Researcher: The site on this autophagy-related protein from Steinernema mixes a bulky tryptophan and small hydrophobic side chains with several acidic ones. A nanobody has to cover the greasy parts without burying charged groups unpartnered. How can its side chains manage both?

The target sequence is: MQRVSVFQWEHSLKERLADAEHILTESSGERVPVVVERVSQSNLQPIIRKNHAIPVHWNFMTFIMFVRKWLRLKPEESLVCIVNETIPSMTTTMGEIYKSHKQEDKFVYFHYCEENVFG

The starting nanobody is: QVQLQESGGGLVQAGGSLRLSCAASGNISSKRRMGWYRQAPGKEREFVAGIVDNQTYYADSVKGRFTISRDNAKNTVYLQMNSLKPEDTAVYYCAARTPGKGNWYWGQGTQVTVSS

Predicted complex (target, then binder):
Amino acid sequence: MQRVSVFQWEHSLKERLADAEHILTESSGERVPVVVERVSQSNLQPIIRKNHAIPVHWNFMTFIMFVRKWLRLKPEESLVCIVNETIPSMTTTMGEIYKSHKQEDKFVYFHYCEENVFG
Amino acid sequence: QVQLQESGGGLVQAGGSLRLSCAASGNISSKRRMGWYRQAPGKEREFVAGIVDNQTYYADSVKGRFTISRDNAKNTVYLQMNSLKPEDTAVYYCAARTPGKGNWYWGQGTQVTVSS
Repeated sequence: MQRVSVFQWEHSLKERLADAEHILTESSGERVPVVVERVSQSNLQPIIRKNHAIPVHWNFMTFIMFVRKWLRLKPEESLVCIVNETIPSMTTTMGEIYKSHKQEDKFVYFHYCEENVFG
Repeated sequence: QVQLQESGGGLVQAGGSLRLSCAASGNISSKRRMGWYRQAPGKEREFVAGIVDNQTYYADSVKGRFTISRDNAKNTVYLQMNSLKPEDTAVYYCAARTPGKGNWYWGQGTQVTVSS
């Protein structure tokens, strides 16, 4: 199921491209442009700033831990992060995910929710 | 610049319908992003529906139940809300963006209350 992106609604393609290209240039390619958005049915805390520059060498598990810390989740609270309606392997790097899933605006899009909302 | 006034809110039973209107001052281009956000008590404001050019956007929680439309002749944007649920209870805000970065104009909000 294709998720709607509030970031794509709020910002034109031109604006999103400029933001993504800025991230790539400023980091000399060591970080990838990522959008992180809450699934609309989720009760998790929203992340207000949706666009992020994520280190290319992080694996997906490290990215998940980053999101959990951002949301201040307790160990018992579940979190699922999806990209293109799939869940990457925990050992896949953010660079590999970016290469496989970036969109025409040069962002890769993750949506997060509780396990019971995903499933 | 742009001033927005919402109307059409009210109390409705679950399963019912309401139509919200947002009248805008000045001339509205179809290139202007205009849409609806809502805020329930104790929650953050969240996106509901938006329209720019001929393209519409809907939050997943309202897709299939809500329809956004625009009448440029009347400088008005509409949100038709069908199959309403108690979880749709919120203050609904109209929002409009300039073509540039960073500026949004907000209406004062209209209360929608859905009783069970």

Modeller: All structures and changes in binding here are computed, not measured. Numbering runs sequentially along each chain, without an antibody scheme. At the start, the nanobody surrounds the target's helical Trp9 and Glu10, while its CDR3 reaches Glu15 and Asp19. Each step is compared with the parent, the best design so far.

Researcher: Take Arg33→Lys/Arg97→Lys. Arg33 in CDR1 hydrogen-bonds to the backbone of target Trp9 and rests against Trp9, Glu10 and Ser12. Arg97 in CDR3 bonds to the Glu10 backbone and forms a salt bridge with Glu15.

Modeller: Predicted binding is greatly reduced, and no reliable pose emerges. Lysine keeps the charge but lacks arginine's flat array of hydrogen-bond donors, which may matter at either position or both.

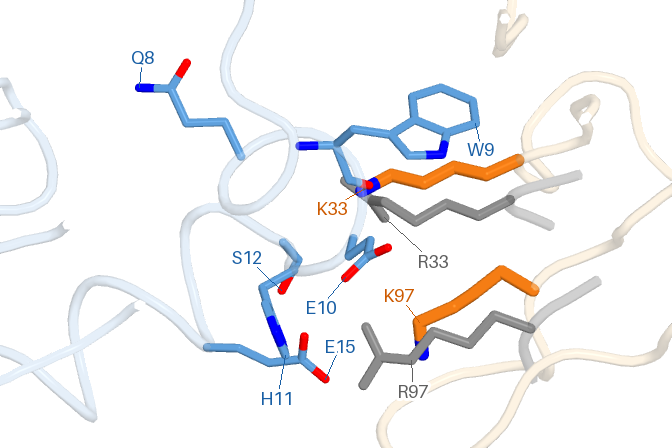
Arg33→Lys/Arg97→Lys near target Trp9, Glu10 and Glu15, with old side chains gray, new ones orange and target residues blue. Here and below, any dashes link polar atoms that lie close in one sampled model; the description keeps to bonds found in a majority of the models.

Researcher: What about Gly35→Phe/Gly50→Ser? These glycines, in CDR1 and CDR2, only graze the target's Trp9.

Modeller: The pair leaves predicted binding sharply reduced, with no trustworthy placement. Added side chains may take up room that the tryptophan needs, though their effects cannot be separated.

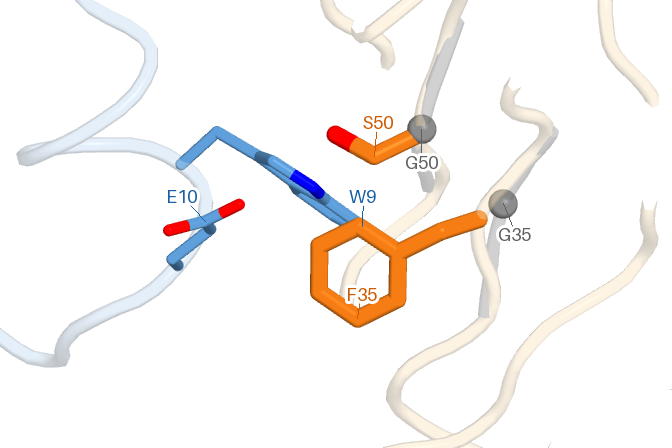
Gly35→Phe/Gly50→Ser laid onto the parent's pose, beside target Trp9 and Glu10.

Researcher: And Gly50→Pro/Tyr57→Arg? Gly50 brushes target Trp9, and Tyr57, also in CDR2, lies against it.

Modeller: Predicted binding is heavily reduced, and the complex is too uncertain for contacts to be read. Proline could distort the nanobody's backbone, while arginine puts a charge where an aromatic ring was.

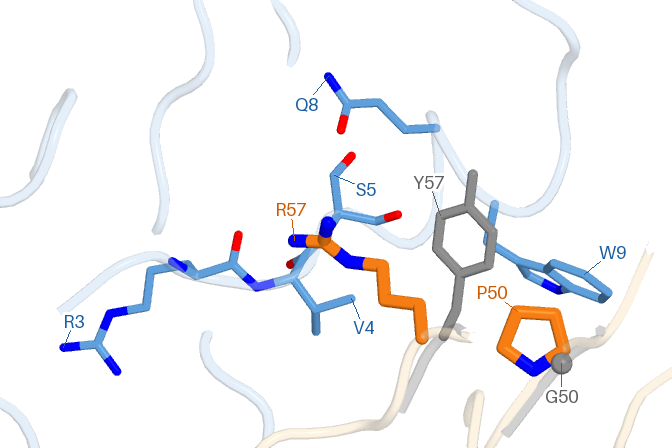
Gly50→Pro/Tyr57→Arg laid onto the parent's pose, near target Val4, Gln8 and Trp9.

Researcher: Consider Tyr57→Phe/Ala59→Gln in CDR2. Tyr57 leans on target Trp9, and Ala59 scarcely reaches Val4.

Modeller: Predicted binding is improved, and this becomes the parent. Phe57 contacts both Gln8 and Trp9, and Gln59 reaches the target's Ser40. The nanobody's Asp60 gains a hydrogen bond to the Val4 backbone, while its Glu46 loses a salt bridge to Arg38. Broader coverage of this edge may outweigh that loss.

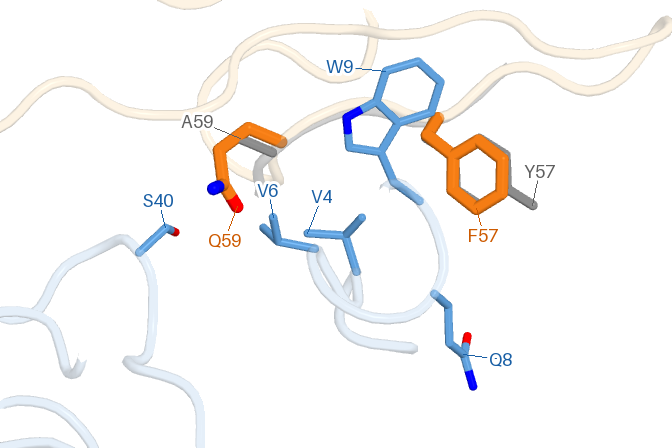
Tyr57→Phe/Ala59→Gln with target Val4, Gln8, Trp9 and Ser40.

Researcher: How does Gly35→Leu fare alone, given the glycine's faint contact with target Trp9?

Modeller: It leaves predicted binding greatly reduced and yields no dependable pose. What looks like a gap to fill may be the space the tryptophan needs to settle in.

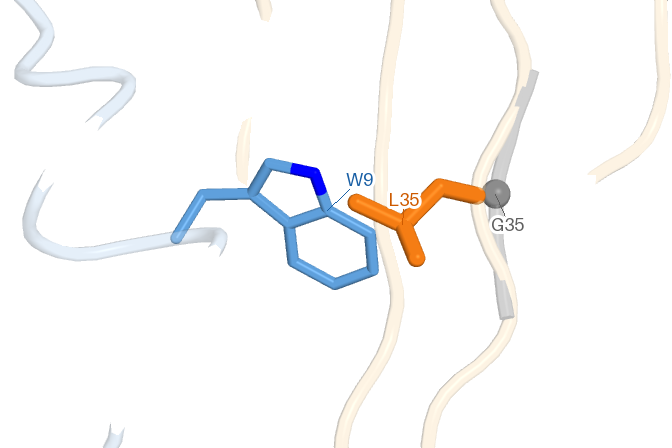
Gly35→Leu laid onto the parent's pose, next to target Trp9.

Researcher: Next is Gly35→Pro/Phe57→Trp. Gly35 skims target Trp9, while Phe57 covers Gln8 and Trp9.

Modeller: Predicted binding is severely reduced, again without a credible arrangement. Proline adds bulk and removes a backbone hydrogen-bond donor, which could be enough, so this says little about tryptophan at 57.

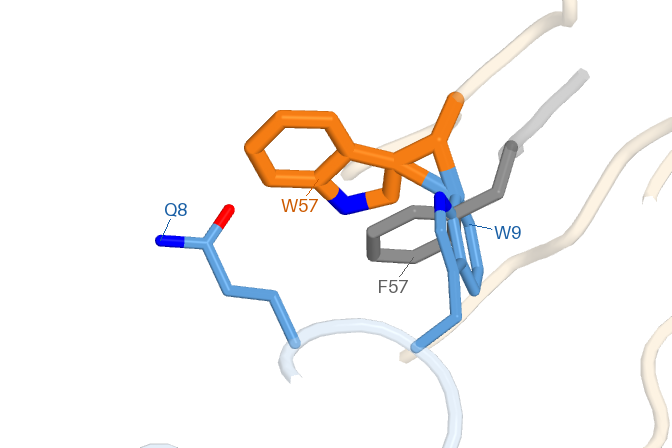
Phe57→Trp with target Gln8 and Trp9.

Researcher: What of Gly35→Leu/Phe57→Ser, replacing the same glycine near target Trp9 and the same ring against Gln8 and Trp9?

Modeller: Here too predicted binding is greatly reduced and the pose is unresolved. Leu35 does that alone, and shrinking residue 57 brings no rescue.

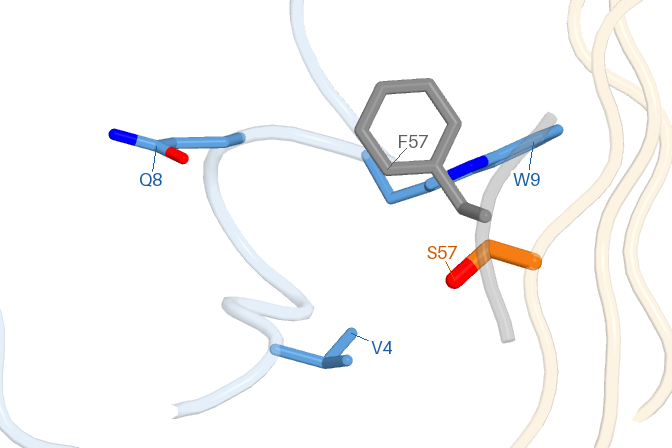
Phe57→Ser with target Val4, Gln8 and Trp9.

Researcher: In CDR3 there is Gly100→Ser/Trp104→Phe. Gly100 just meets target Glu15, and Trp104 presses against Trp9 and Glu10.

Modeller: Predicted binding is reduced by a wide margin. Phe104 touches the same residues, Ser100 finds no lasting partner, and Asp60 loses its bond to target Val4. The smaller ring may cover less surface, or serine may restrict a loop that needs glycine's flexibility.

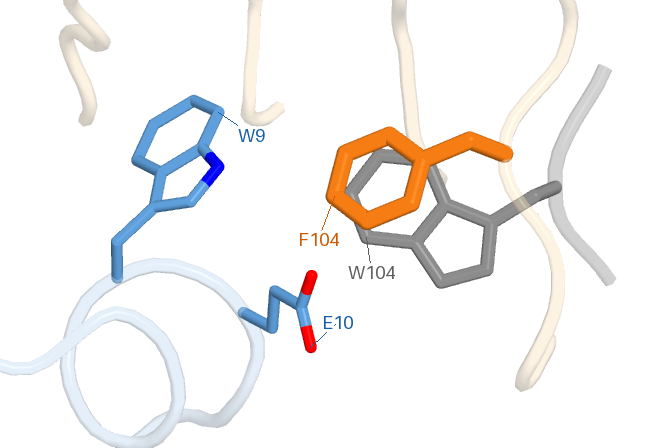
Trp104→Phe with target Trp9 and Glu10.

Researcher: Then Val52→Thr/Gly102→Arg. Val52 in CDR2 sits against target Trp9, and Gly102 in CDR3 has no consistent contact.

Modeller: Together they give improved predicted binding, and both enter the parent. Thr52 keeps the Trp9 contact with a similar shape but more polarity. Arg102 lies along Glu15 and forms a salt bridge with Asp19. A positive charge suits that acidic patch, but either replacement could be responsible.

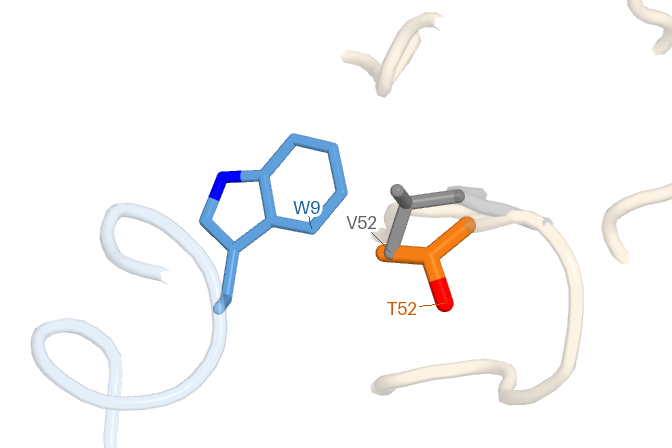
Val52→Thr beside target Trp9.

Researcher: What does Gly35→Asp do, putting a carboxylate where glycine hardly touches target Trp9?

Modeller: Predicted binding is greatly reduced. Asp35 does hydrogen-bond to Trp9, and new bonds form to the target's Glu10 and Gln45. However, the nanobody loses the bond from framework Tyr37 to Trp9, the Phe57 contact with Gln8, and the Asp60 bond to Val4. The aspartate seems to shift the whole fit, and burying its charge is probably costly.

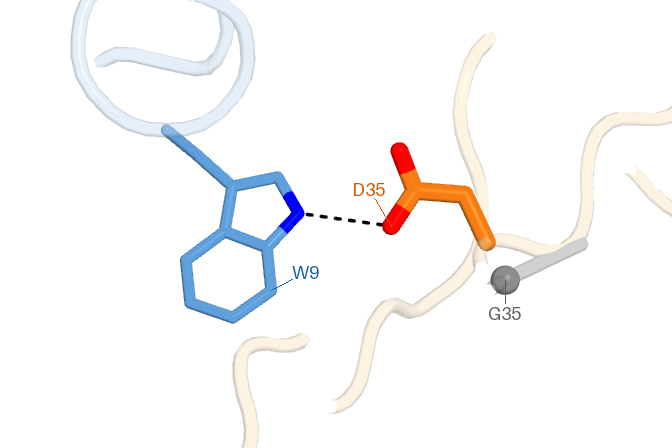
Gly35→Asp near target Trp9, with the old binder laid onto the new pose.

Researcher: And Tyr58→Trp? This CDR2 tyrosine has only a glancing contact with target Val4.

Modeller: That gives reduced predicted binding. Trp58 is just as marginal to the interface. Arg33 gains a bond to the target's Gln8 backbone, while Asp60 loses its bond to Val4, so the larger ring may act indirectly through its neighbours.

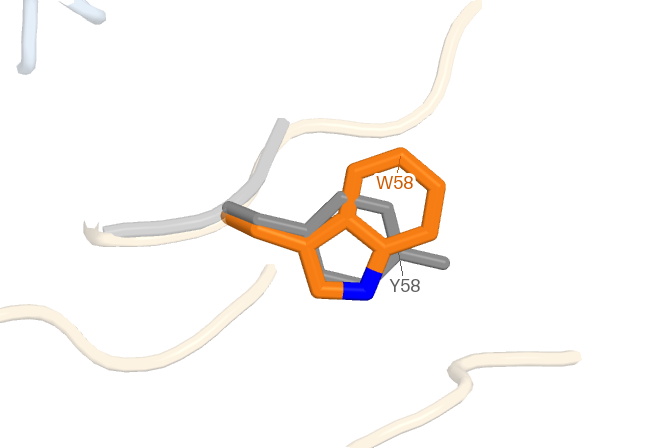
Tyr58→Trp, with no target residue close enough to be drawn.

Researcher: Take Gly35→Thr/Arg97→Lys. Gly35 grazes target Trp9, and Arg97 holds both the Glu10 backbone and the Glu15 side chain.

Modeller: Predicted binding is strongly reduced. Lys97 keeps the salt bridge but not the backbone bond, and Thr35 adds little contact. The nanobody's Glu44 meets target Ile48, but the same Tyr37, Phe57 and Asp60 contacts vanish as with Asp35. That resemblance suggests crowding at 35, although lysine may contribute.

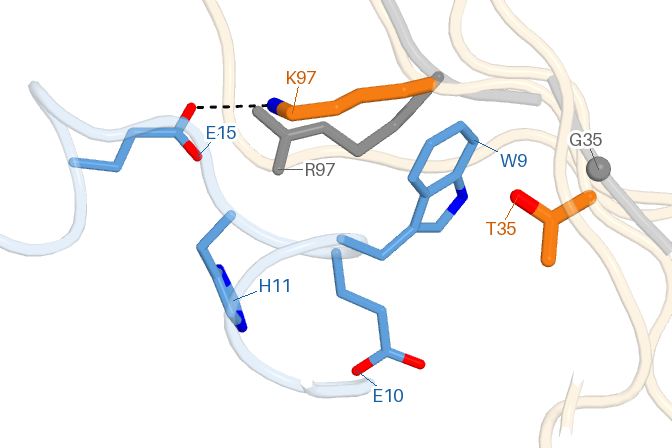
Gly35→Thr/Arg97→Lys with target Trp9, Glu10 and Glu15.

Researcher: What happens with Arg102→Ser, where the arginine lies along target Glu15 and pairs with Asp19?

Modeller: Predicted binding is essentially unchanged, and the parent keeps arginine. Ser102 makes no persistent contact, while the Gly100 backbone gains a hydrogen bond to Glu15. The salt bridge appears dispensable, perhaps because water competes for it. Thr52 may therefore have mattered in the earlier gain, though it is not tested alone.

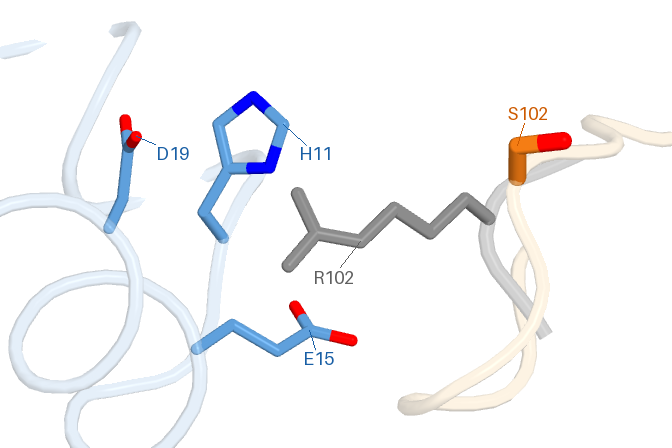
Arg102→Ser with target His11, Glu15 and Asp19.

Researcher: Consider Phe57→Lys/Tyr58→His. Phe57 rests on target Gln8 and Trp9, and Tyr58 brushes Val4.

Modeller: The result is greatly reduced predicted binding. Lys57 retains only the Trp9 contact, His58 stays peripheral, and Tyr37 loses its bond to Trp9. A flexible charged chain probably supports the tryptophan less well than a ring, though histidine's share is unknown.

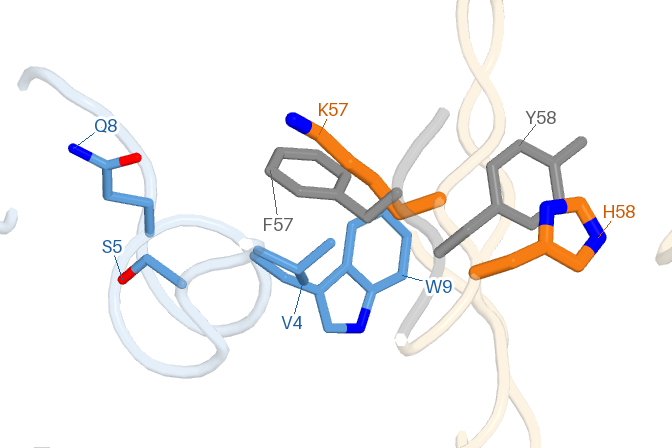
Phe57→Lys/Tyr58→His with target Val4, Gln8 and Trp9.

Researcher: Gln59→Ala restores the starting residue in place of the glutamine touching target Ser40. What follows?

Modeller: Predicted binding is reduced. Ala59 only skims Val4, and Asp60 loses its bond there, though Arg33 picks up contact with target Ser12. This isolates a contribution from glutamine, whose length probably helps seat this edge of the nanobody.

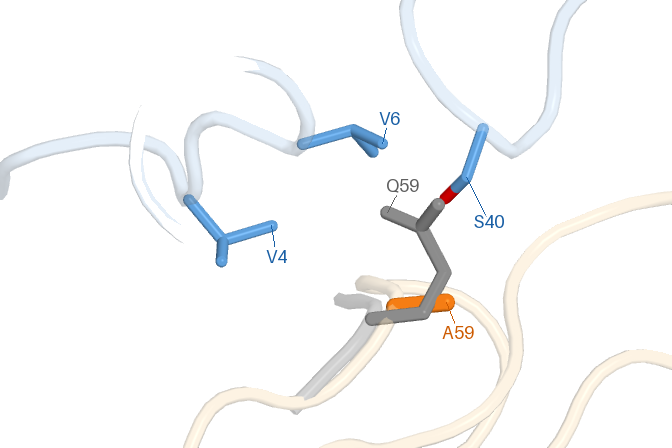
Gln59→Ala with target Val4, Val6 and Ser40.

Researcher: And Tyr58→Ile, at the tyrosine that scarcely meets target Val4?

Modeller: With isoleucine, predicted binding is improved, and it joins the parent. Ile58 barely reaches Val4 either, so the contacts do not explain the gain. A compact, beta-branched residue might steady the nanobody's strand between Phe57 and Gln59.

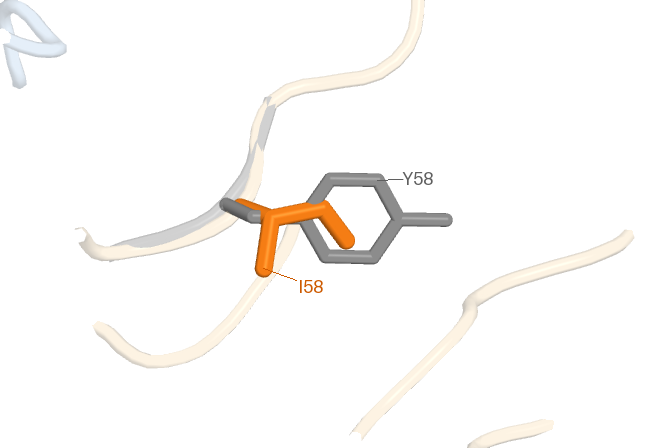
Tyr58→Ile, with no target residue near enough to be shown.

Researcher: What about Gly35→Ala, adding only a methyl group at the light contact with target Trp9?

Modeller: Even this leaves predicted binding greatly reduced. Ala35 gains no real contact. Glu44, Glu46 and Arg102 find new interactions with the target's Ile48, Arg38 and Glu15, respectively, but Tyr37 loses its bond to Trp9 and Phe57 leaves Gln8. A single methyl seems enough to unseat the tryptophan, consistent with every larger replacement here.

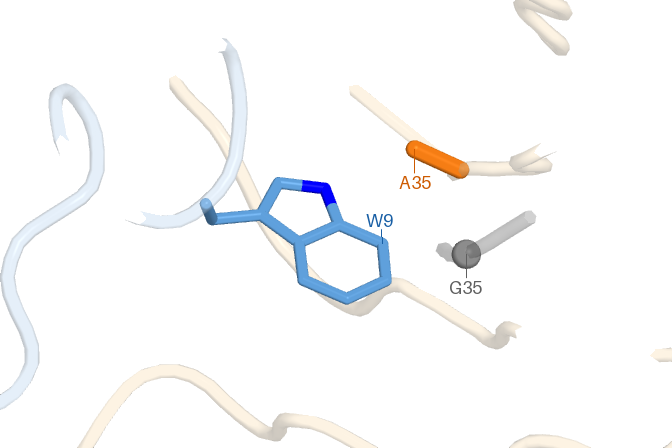
Gly35→Ala beside target Trp9.

Researcher: How about Phe57→Arg? In this parent, the ring touches target Val4, Gln8 and Trp9.

Modeller: Predicted binding is sharply reduced. Arg57 contacts only Trp9, and the Tyr37 bond to it disappears. Glu46 pairing with target Arg38 and Arg102 lying on Glu15 do not compensate. As with lysine, a charged chain seems a poor substitute for a compact nonpolar ring.

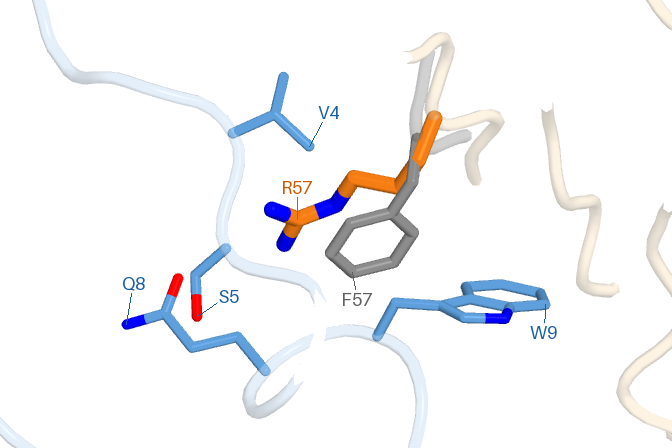
Phe57→Arg with target Val4, Gln8 and Trp9.

Researcher: Which design comes out best overall?

Modeller: It carries Val52→Thr/Tyr57→Phe/Tyr58→Ile/Ala59→Gln/Gly102→Arg. Its predicted binding is greatly improved over the start, and its interface is modelled with confidence.

The final sequence is: QVQLQESGGGLVQAGGSLRLSCAASGNISSKRRMGWYRQAPGKEREFVAGITDNQTFIQDSVKGRFTISRDNAKNTVYLQMNSLKPEDTAVYYCAARTPGKRNWYWGQGTQVTVSS

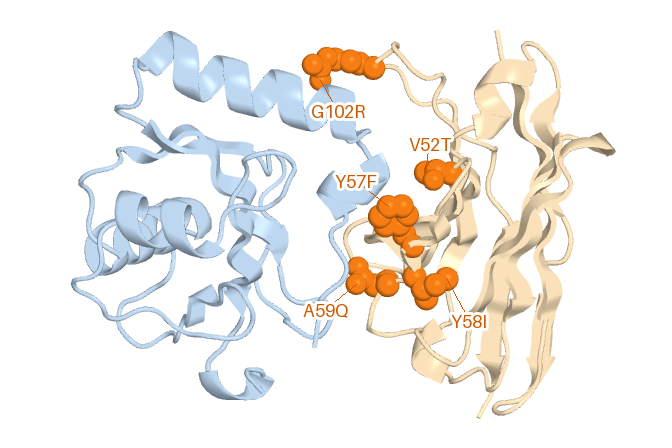
The whole final complex, with the target pale blue, the binder pale orange and side chains that differ from the start as orange spheres.

Researcher: So what does this target want from a binder?

Modeller: The predictions favor a close-fitting pocket for its Trp9, lined by the nanobody's Arg33, Phe47, Thr52, Phe57 and Trp104, with Tyr37 hydrogen-bonding to Trp9 and Glu10. The clearest preferences are glycine at 35 and a nonpolar aromatic ring at 57. Glutamine at 59 reaches target Ser40, and isoleucine is favored at 58 without an evident contact.

On the acidic side, Arg97 links the target's Glu10 backbone and Glu15, while the charge at 102 looks optional. Arg33, Gly50, Arg97, Gly100 and Trp104 are sensible to keep, although they are only ever replaced alongside another residue. The predictions argue against any side chain at 35, a positive charge at 57, tryptophan at 58, and gaining peripheral polar contacts at the expense of the fit around Trp9.